Q: What is the target?

A: It is outer membrane protein assembly factor BamC, from Pseudomonadota, and the binder is a nanobody. All structures and binding effects here come from computation rather than measurement.

Q: The target sequence is: MNNSCCRSLAIASLCILLVGCYKAFPPVKSANVTHWQDGKPQATAQQLDPEQVKKLSDWLQSHRWGWHPVMATYQPSRLVWINHADDTKTSANLMKKVITVGQHQRSLSETESQELHSIIGAQEGG

The starting nanobody, numbered sequentially along its chain, is: DVQLVESGGGVVQPGGSLRLSCVASGYDSFYWTYGWYRQAPGKEREKVAHIVGGIGPIYADSAKGRFTISRDESKNTVYLQMNSLRPEDTAAYYCRAENILTGESYWGQGTLVTVSS

This is the structural model for those sequences.
Amino acid sequence: MNNSCCRSLAIASLCILLVGCYKAFPPVKSANVTHWQDGKPQATAQQLDPEQVKKLSDWLQSHRWGWHPVMATYQPSRLVWINHADDTKTSANLMKKVITVGQHQRSLSETESQELHSIIGAQEGG
Amino acid sequence: DVQLVESGGGVVQPGGSLRLSCVASGYDSFYWTYGWYRQAPGKEREKVAHIVGGIGPIYADSAKGRFTISRDESKNTVYLQMNSLRPEDTAAYYCRAENILTGESYWGQGTLVTVSS
């Protein structure tokens, strides 16, 4: 996947390629999760409790490498509606093998996928 | 109340293009999802395309490769660019907004698209 860390960015400079795979998201202040099937939310959003928020925020802080610009259209699966500590807002789409966060995406190992799905109170793949 | 006003429908020849617009008013858009639906005469309403927050768009199989949904947050407007139109695309097209926190949803009144040979 990451033979060249920032291959899909078409970045001309070596320094940009090295930084382009690095992404530090602001800490999470609050979040809501919607579960989707066949393009439909299965229920209204469920707010994450403070422990879930901390775990999600810590997970993002410990996984700063491997990010790329969003490269494909993805169906919604487990959407996390994030309000960050700096009052910016992003949406994340948690799938089995990929997570998107805002305009960035990252491949997930099986362990990483299970960790994230556990944090938000969901099962993989839906 | 959220109000949705669709525009851009009309009559077009097969292979032609149309751009539909849906202007939404009166709310914070982050927690809202938007979709385009259509209903052909004698058929059930079906989803055409859907855009959710900052997540990339979702298309029905019949729309993939021909239609593009997009959103201009500064104008609170959702677009459906329809290319390579076919007679089967003839339908009333509806915009829908749904709030993921409350479950509230609203429909526009529809805009008619006719693709005739």
């Amino acid at each position: 996947m990451n033979n060249s860390c920032c291959r899909s960015l078409a970045i001309a400079s070596l320094c940009i390629l090295l930084v382009g795979c690095y992404k530090a998201f602001p800490p999470v202040k609050s979040a809501n999760v919607t579960h989707w099937q066949d393009g439909k939310p299965q229920a209204t959003a469920q707010q994450l409790d403070p422990e879930q928020v901390k775990k999600l925020s810590d997970w993002l802080q410990s996984h700063r490498w491997g990010w790329h610009p969003v490269m494909a259209t993805y169906q919604p699966s487990r959407l996390v509606w994030i309000n960050h500590a700096d009052d910016t807002k992003t949406s994340a789409n948690l799938m089995k093998k990929v997570i998107t966060v805002g305009q960035h995406q990252r491949s997930l190992s099986e362990t990483e996928s299970q960790e994230l799905h556990s944090i938000i109170g969901a099962q993989e793949g839906g | 109340d959220v109000q949705l006003v669709e525009s851009g429908g009309g009559v077009v020849q097969p292979g032609g293009s149309l751009r539909l617009s849906c202007v939404a008013s009166g709310y914070d858009s982050f927690y809202w999802t938007y979709g385009w639906y259509r209903q052909a005469p004698g058929k059930e309403r079906e989803k055409v395309a859907h855009i959710v927050g900052g997540i990339g768009p979702i298309y029905a199989d019949s729309a993939k490769g021909r239609f593009t949904i997009s959103r201009d947050e500064s104008k609170n407007t959702v677009y459906l660019q329809m290319n390579s139109l076919r007679p089967e695309d003839t339908a009333a097209y509806y915009c829908r907004a749904e709030n993921i926190l409350t479950g509230e949803s609203y429909w526009g009144q529809g805009t008619l698209v006719t693709v005739s040979s």

Where does it sit?

A: It lies across target strands bearing Trp36, Leu79, Trp81, Lys89 and Ser91, beside a loop containing Pro76. Each mutant is compared with the template, the best design so far.

Q: What do Phe30Glu in CDR1 and Leu101His in CDR3 do together?

A: The mutant is predicted to bind much more weakly, with no reliable placement on the target. In the template, Phe30 rests against target Trp81, Lys89 and Thr90, and Leu101 against target Asn32. Both mutations replace hydrophobic side chains with polar ones, but their effects cannot be separated.

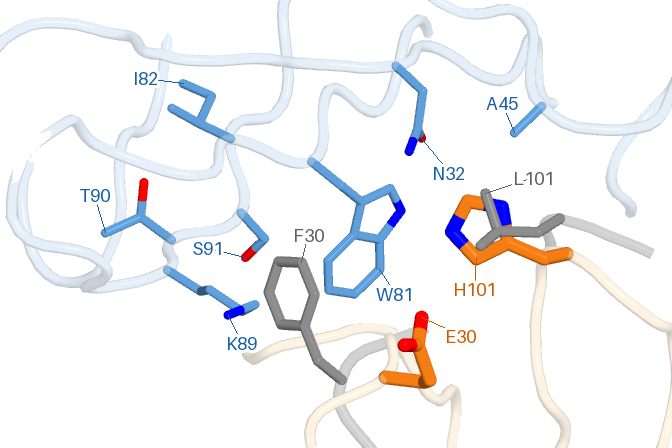
Phe30Glu and Leu101His near target Trp81, Lys89 and Asn32, with old side chains gray, new ones orange and target residues blue. Here and below, any dashes link polar atoms that lie close in one sampled model; the discussion ignores those that don't recur across predictions.

Q: What about Ile55Arg, in CDR2?

A: Tighter binding is predicted, so this becomes the template. Arginine keeps isoleucine's contacts with target Leu79, Ser91 and Asn93, reaches Tyr74 and Pro76, and hydrogen-bonds to Ser91 and Thr100. The neighboring binder backbone gains bonds to target Tyr74 and Gln75. A long chain with a polar tip seems to suit this mixed surface.

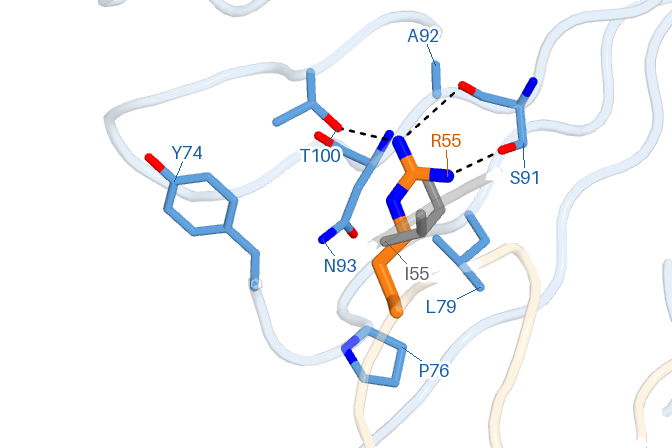
Ile55Arg among target Tyr74, Leu79, Ser91 and Thr100.

Q: And Ile58Phe, further along CDR2?

A: This mutant is predicted to bind more weakly. Isoleucine touches target Trp36, Gly39 and Pro76, whereas phenylalanine meets Gln75 and Pro76. Binder Arg55 also loses target Tyr74 and Pro76, suggesting that the ring displaces this version of the loop.

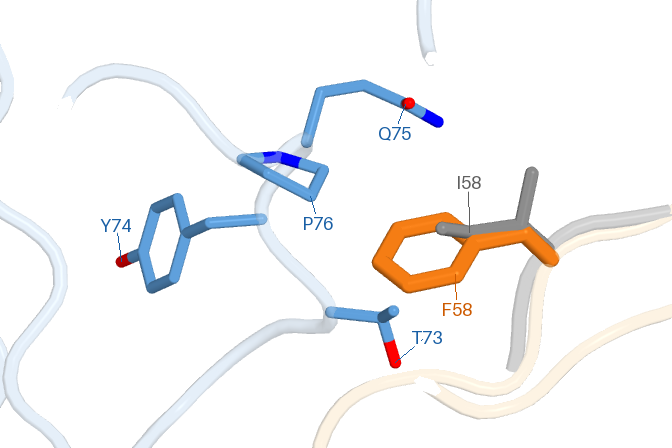
Ile58Phe near target Gln75 and Pro76, with the old binder overlaid on the new pose.

Q: How does Val52Leu with Arg55Lys fare?

A: Predicted binding is much weaker, and no dependable pose emerges. The template's Val52, also in CDR2, sits against target Trp36, Leu79 and Trp81. Leucine might crowd them, and lysine keeps arginine's charge without its broad hydrogen-bonding tip. Either could be responsible.

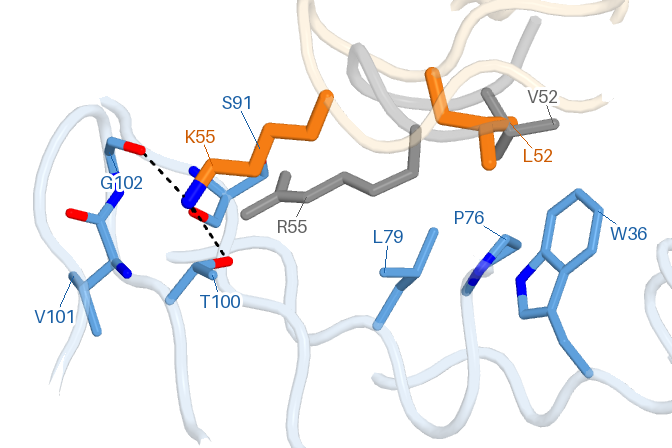
Val52Leu and Arg55Lys near target Trp36, Leu79 and Ser91.

Q: What does Phe30Asp do alone?

A: It is predicted to bind much more weakly, and its position is uncertain. Phe30 covers target Trp81, Lys89, Thr90 and Ser91. A short carboxylate probably cannot replace that broad nonpolar contact, even with a lysine nearby.

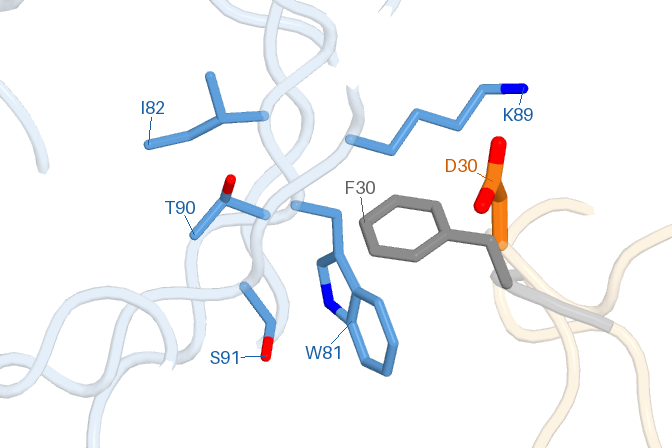
Phe30Asp, overlaid on the earlier pose, beside target Trp81 and Lys89.

Q: And Phe30His with Ile58Thr?

A: The pair is predicted to bind far more weakly, without a trustworthy pose. Histidine offers target Trp81 a smaller, more polar ring, while threonine offers target Trp36 and Pro76 less hydrocarbon. Both patches may suffer.

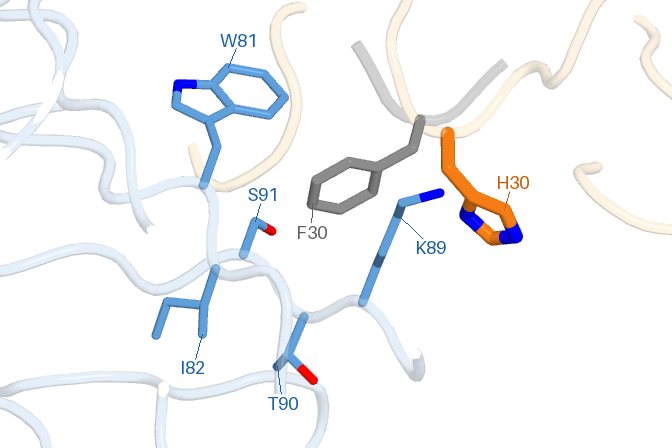
Phe30His, overlaid on the earlier pose, beside target Trp81 and Thr90.

Q: What happens with Val52Ile and Arg55Val?

A: The prediction is weaker binding. Ile52 keeps target Trp36 and Trp81 but loses Leu79. Val55 touches target Pro76, Leu79 and Asn93, but cannot make arginine's side-chain hydrogen bonds. The binder backbone also loses bonds to target Ser91 and Gln75, so thinner polar contact may contribute.

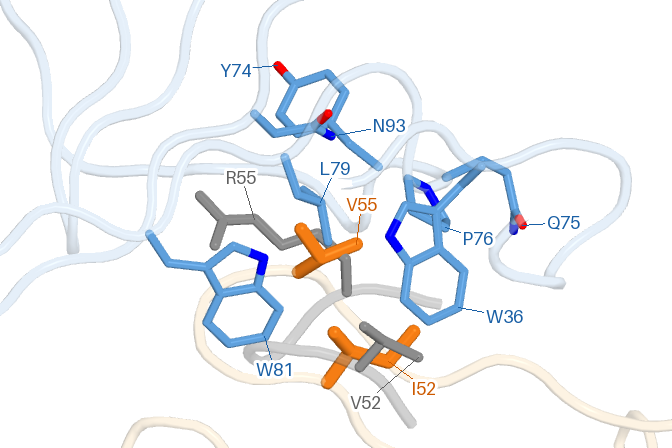
Val52Ile and Arg55Val near target Trp36, Leu79 and Asn93.

Q: What about Phe30Met, Gly53Ile and Arg55Asn?

A: Together they are predicted to bind much more weakly, with no clear docking position. Methionine removes the ring beside target Trp81, and asparagine lacks arginine's reach. Isoleucine adds bulk where the Gly53 backbone bonds to target Ser91. No mutation can be singled out.

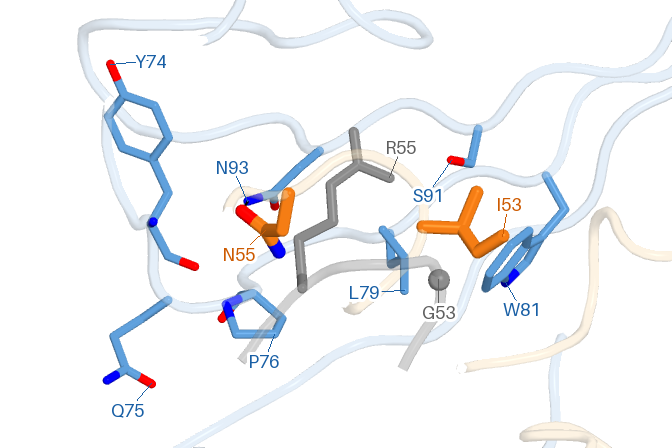
Gly53Ile and Arg55Asn near target Leu79, Trp81 and Ser91.

Q: And Gly54Asp, Arg55Val and Ile100Val?

A: Predicted binding is about the same, so the template stays. Val55 again gives up arginine's hydrogen bonds. However, Asp54 bonds to target Ser91 and touches Gly102, where glycine had no steady contact, which may compensate. In CDR3, Val100 preserves isoleucine's contacts with target Thr34 and Trp81 and its backbone bond to Ala45.

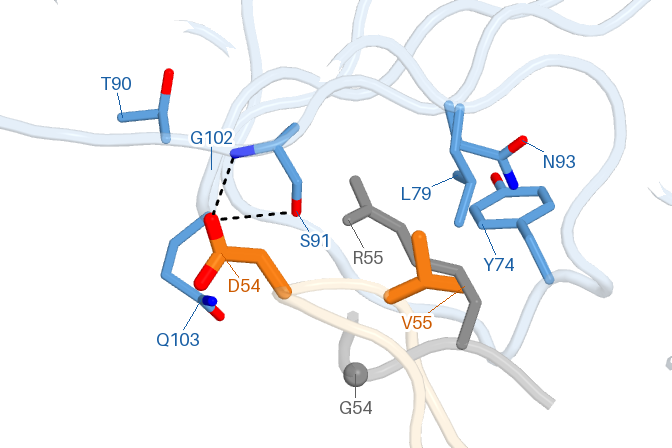
Gly54Asp and Arg55Val near target Leu79, Ser91 and Gly102.

Q: What comes of Phe30Trp with Arg55Glu?

A: This mutant is predicted to bind much more weakly. Trp30 touches the same target residues as phenylalanine. Glu55 still bonds to target Ser91 and Thr100 but loses Tyr74 and Pro76, and the binder's backbone bonds to target Tyr74, Gln75 and Ser91 disappear. The losses cluster in CDR2, though tryptophan is not thereby cleared.

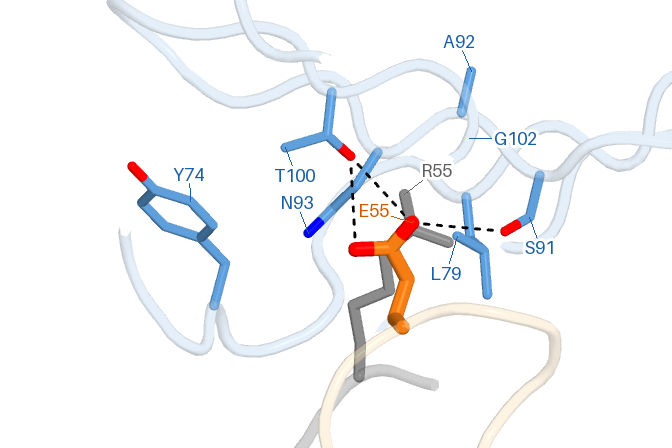
Arg55Glu near target Tyr74, Ser91 and Thr100.

Q: How about Arg55Trp with Pro57Thr?

A: The pair is predicted to bind more tightly and is carried forward. Trp55 leaves arginine's site around target Leu79 and Ser91 for Val70 and Gln103, hydrogen-bonding to Gly102 and Gln103. Thr57 trades proline's backbone bond to target Gln75 for a bond to Thr73, and both new residues pair with the backbone of target Tyr74. Unlike proline, threonine has a backbone NH and a hydroxyl to offer, which may support the new arrangement.

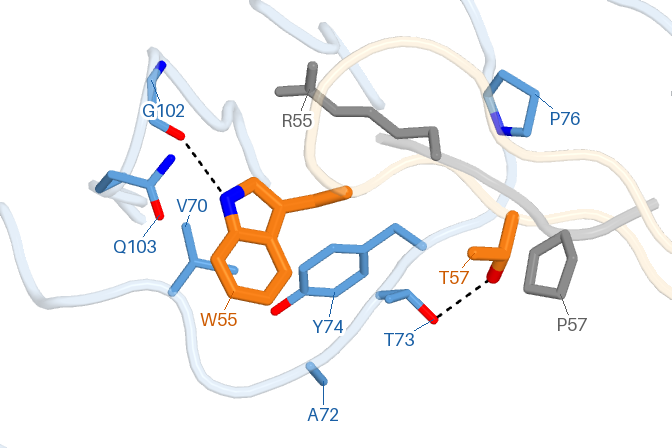
Arg55Trp and Pro57Thr near target Val70, Thr73, Tyr74 and Gln103.

Q: What do Gly54Gln and Ile100Val do?

A: They give tighter predicted binding and a new template. Gln54 only grazes target Ser91 and Gln103, losing glycine's backbone bond to Ser91, while Val100 keeps isoleucine's contacts. Elsewhere, binder Tyr31 gains a bond to target Asn83 and binder Val52 reaches target Pro76, but Trp55 loses its bond to target Gln103. These contacts do not clearly explain the gain.

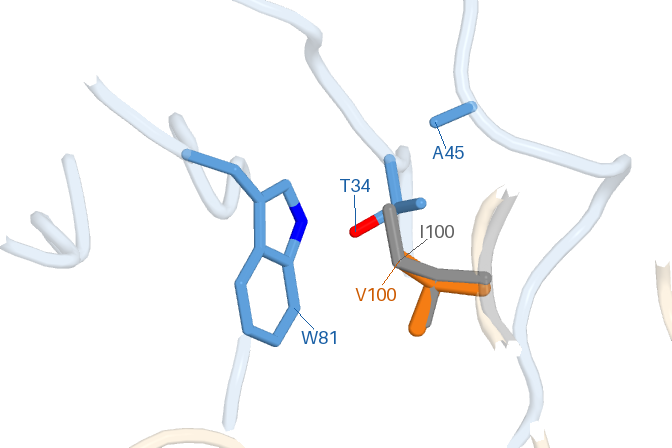
Ile100Val beside target Thr34, Ala45 and Trp81.

Q: And Val52Ala?

A: Predicted binding is essentially unchanged, and valine stays. Alanine keeps target Trp36 while giving up Pro76, Leu79 and Trp81. Those contacts apparently add little in this template.

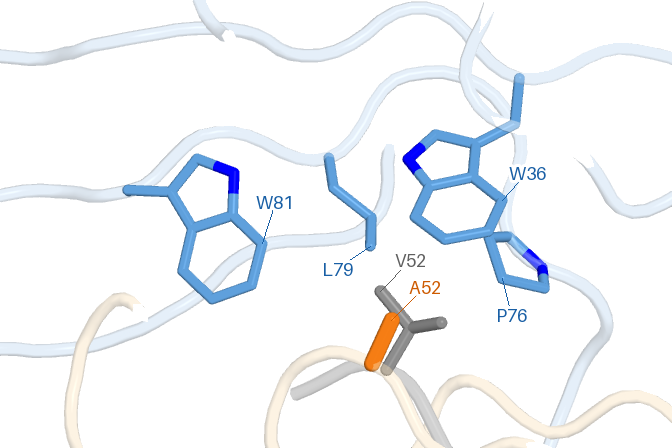
Val52Ala near target Trp36, Pro76, Leu79 and Trp81.

Q: What about His50Val, Gly56Thr and Ile58Phe, all in CDR2?

A: This mutant is predicted to bind more tightly and becomes the template. Val50 only brushes target Trp36, which histidine rested against, and binder Thr33 now meets that ring. Thr56 settles against target Pro76, which glycine hardly reached. Phe58 leaves target Trp36 and Pro76 to lie against Asp38 and Gly39, and the binder's framework Lys47 bonds to the Asp38 backbone. Ile58Phe alone weakened predicted binding earlier, so the altered loop may accommodate it better, or its companions may outweigh its cost.

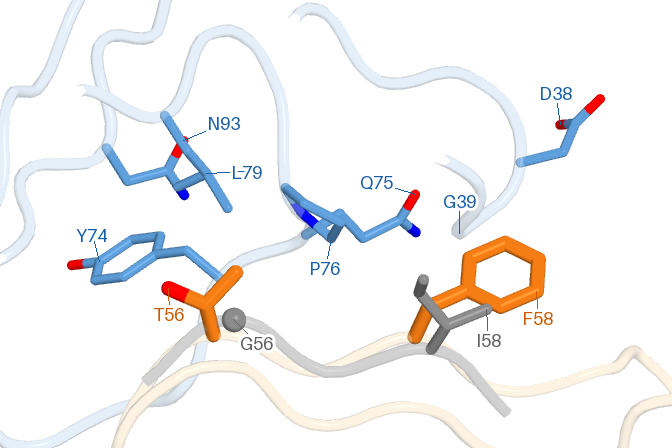
Gly56Thr and Ile58Phe near target Asp38, Gly39 and Pro76.

Q: And Val52Leu, Trp55Asn and Phe58Tyr?

A: Weaker binding is predicted. Leu52 swaps target Trp81 for Pro76. Asn55 keeps target Val70 and the Tyr74 backbone pairing and bonds to Gly102, but loses Gln103. Tyr58 keeps phenylalanine's contacts, although binder Lys47 loses its bond to target Asp38. Removing the large indole is a plausible cause, but it is not isolated.

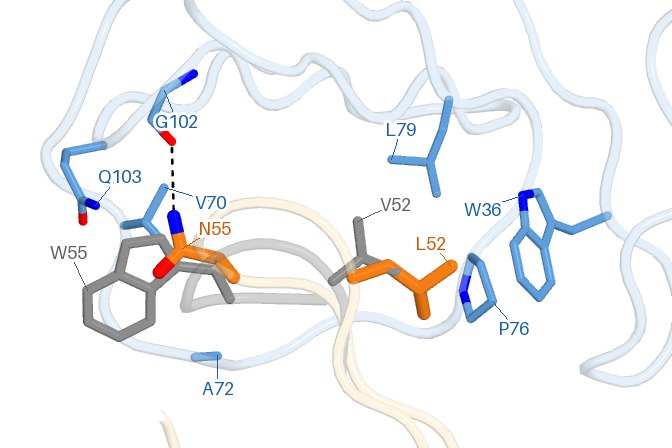
Val52Leu and Trp55Asn near target Trp36, Val70 and Gln103.

Q: Which design is best overall?

A: It is the template carrying His50Val, Gly54Gln, Ile55Trp, Gly56Thr, Pro57Thr, Ile58Phe and Ile100Val. It is predicted to bind much more tightly than the start, with a confidently modelled interface.

Its sequence is: DVQLVESGGGVVQPGGSLRLSCVASGYDSFYWTYGWYRQAPGKEREKVAVIVGQWTTFYADSAKGRFTISRDESKNTVYLQMNSLRPEDTAAYYCRAENVLTGESYWGQGTLVTVSS

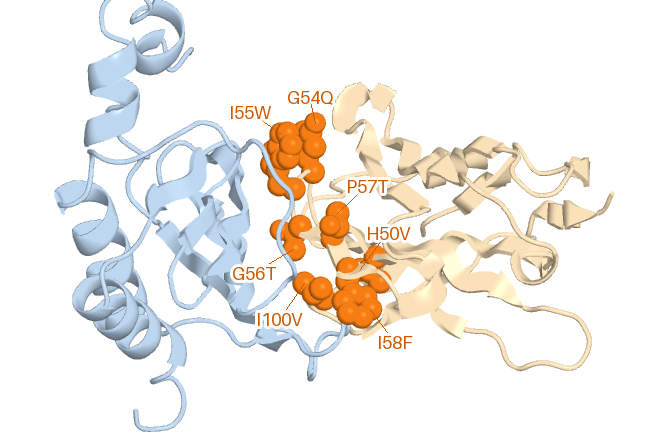
The final complex, with the target pale blue, the binder pale orange and side chains that differ from the start as orange spheres.

Q: What does this target want from a binder?

A: The predictions favor hydrophobic cover around target Trp81, supplied by binder Phe30, Tyr31 and valine or isoleucine at 100, with binder Asp28 forming a salt bridge to target Lys89. At binder position 55 they favor a large side chain that can also donate hydrogen bonds: arginine, or tryptophan together with Thr57, both residues of that pair bonding to the target's Tyr74 backbone. Binder position 52 accepts a small side chain, valine or alanine, and Phe58 is favored only alongside other CDR2 mutations.

They argue against aspartate at binder position 30 and, less directly, other polar replacements there. Enlarging residue 52, or shortening 55 without new hydrogen bonds nearby, also looks unfavorable, although that evidence comes only from combined mutations.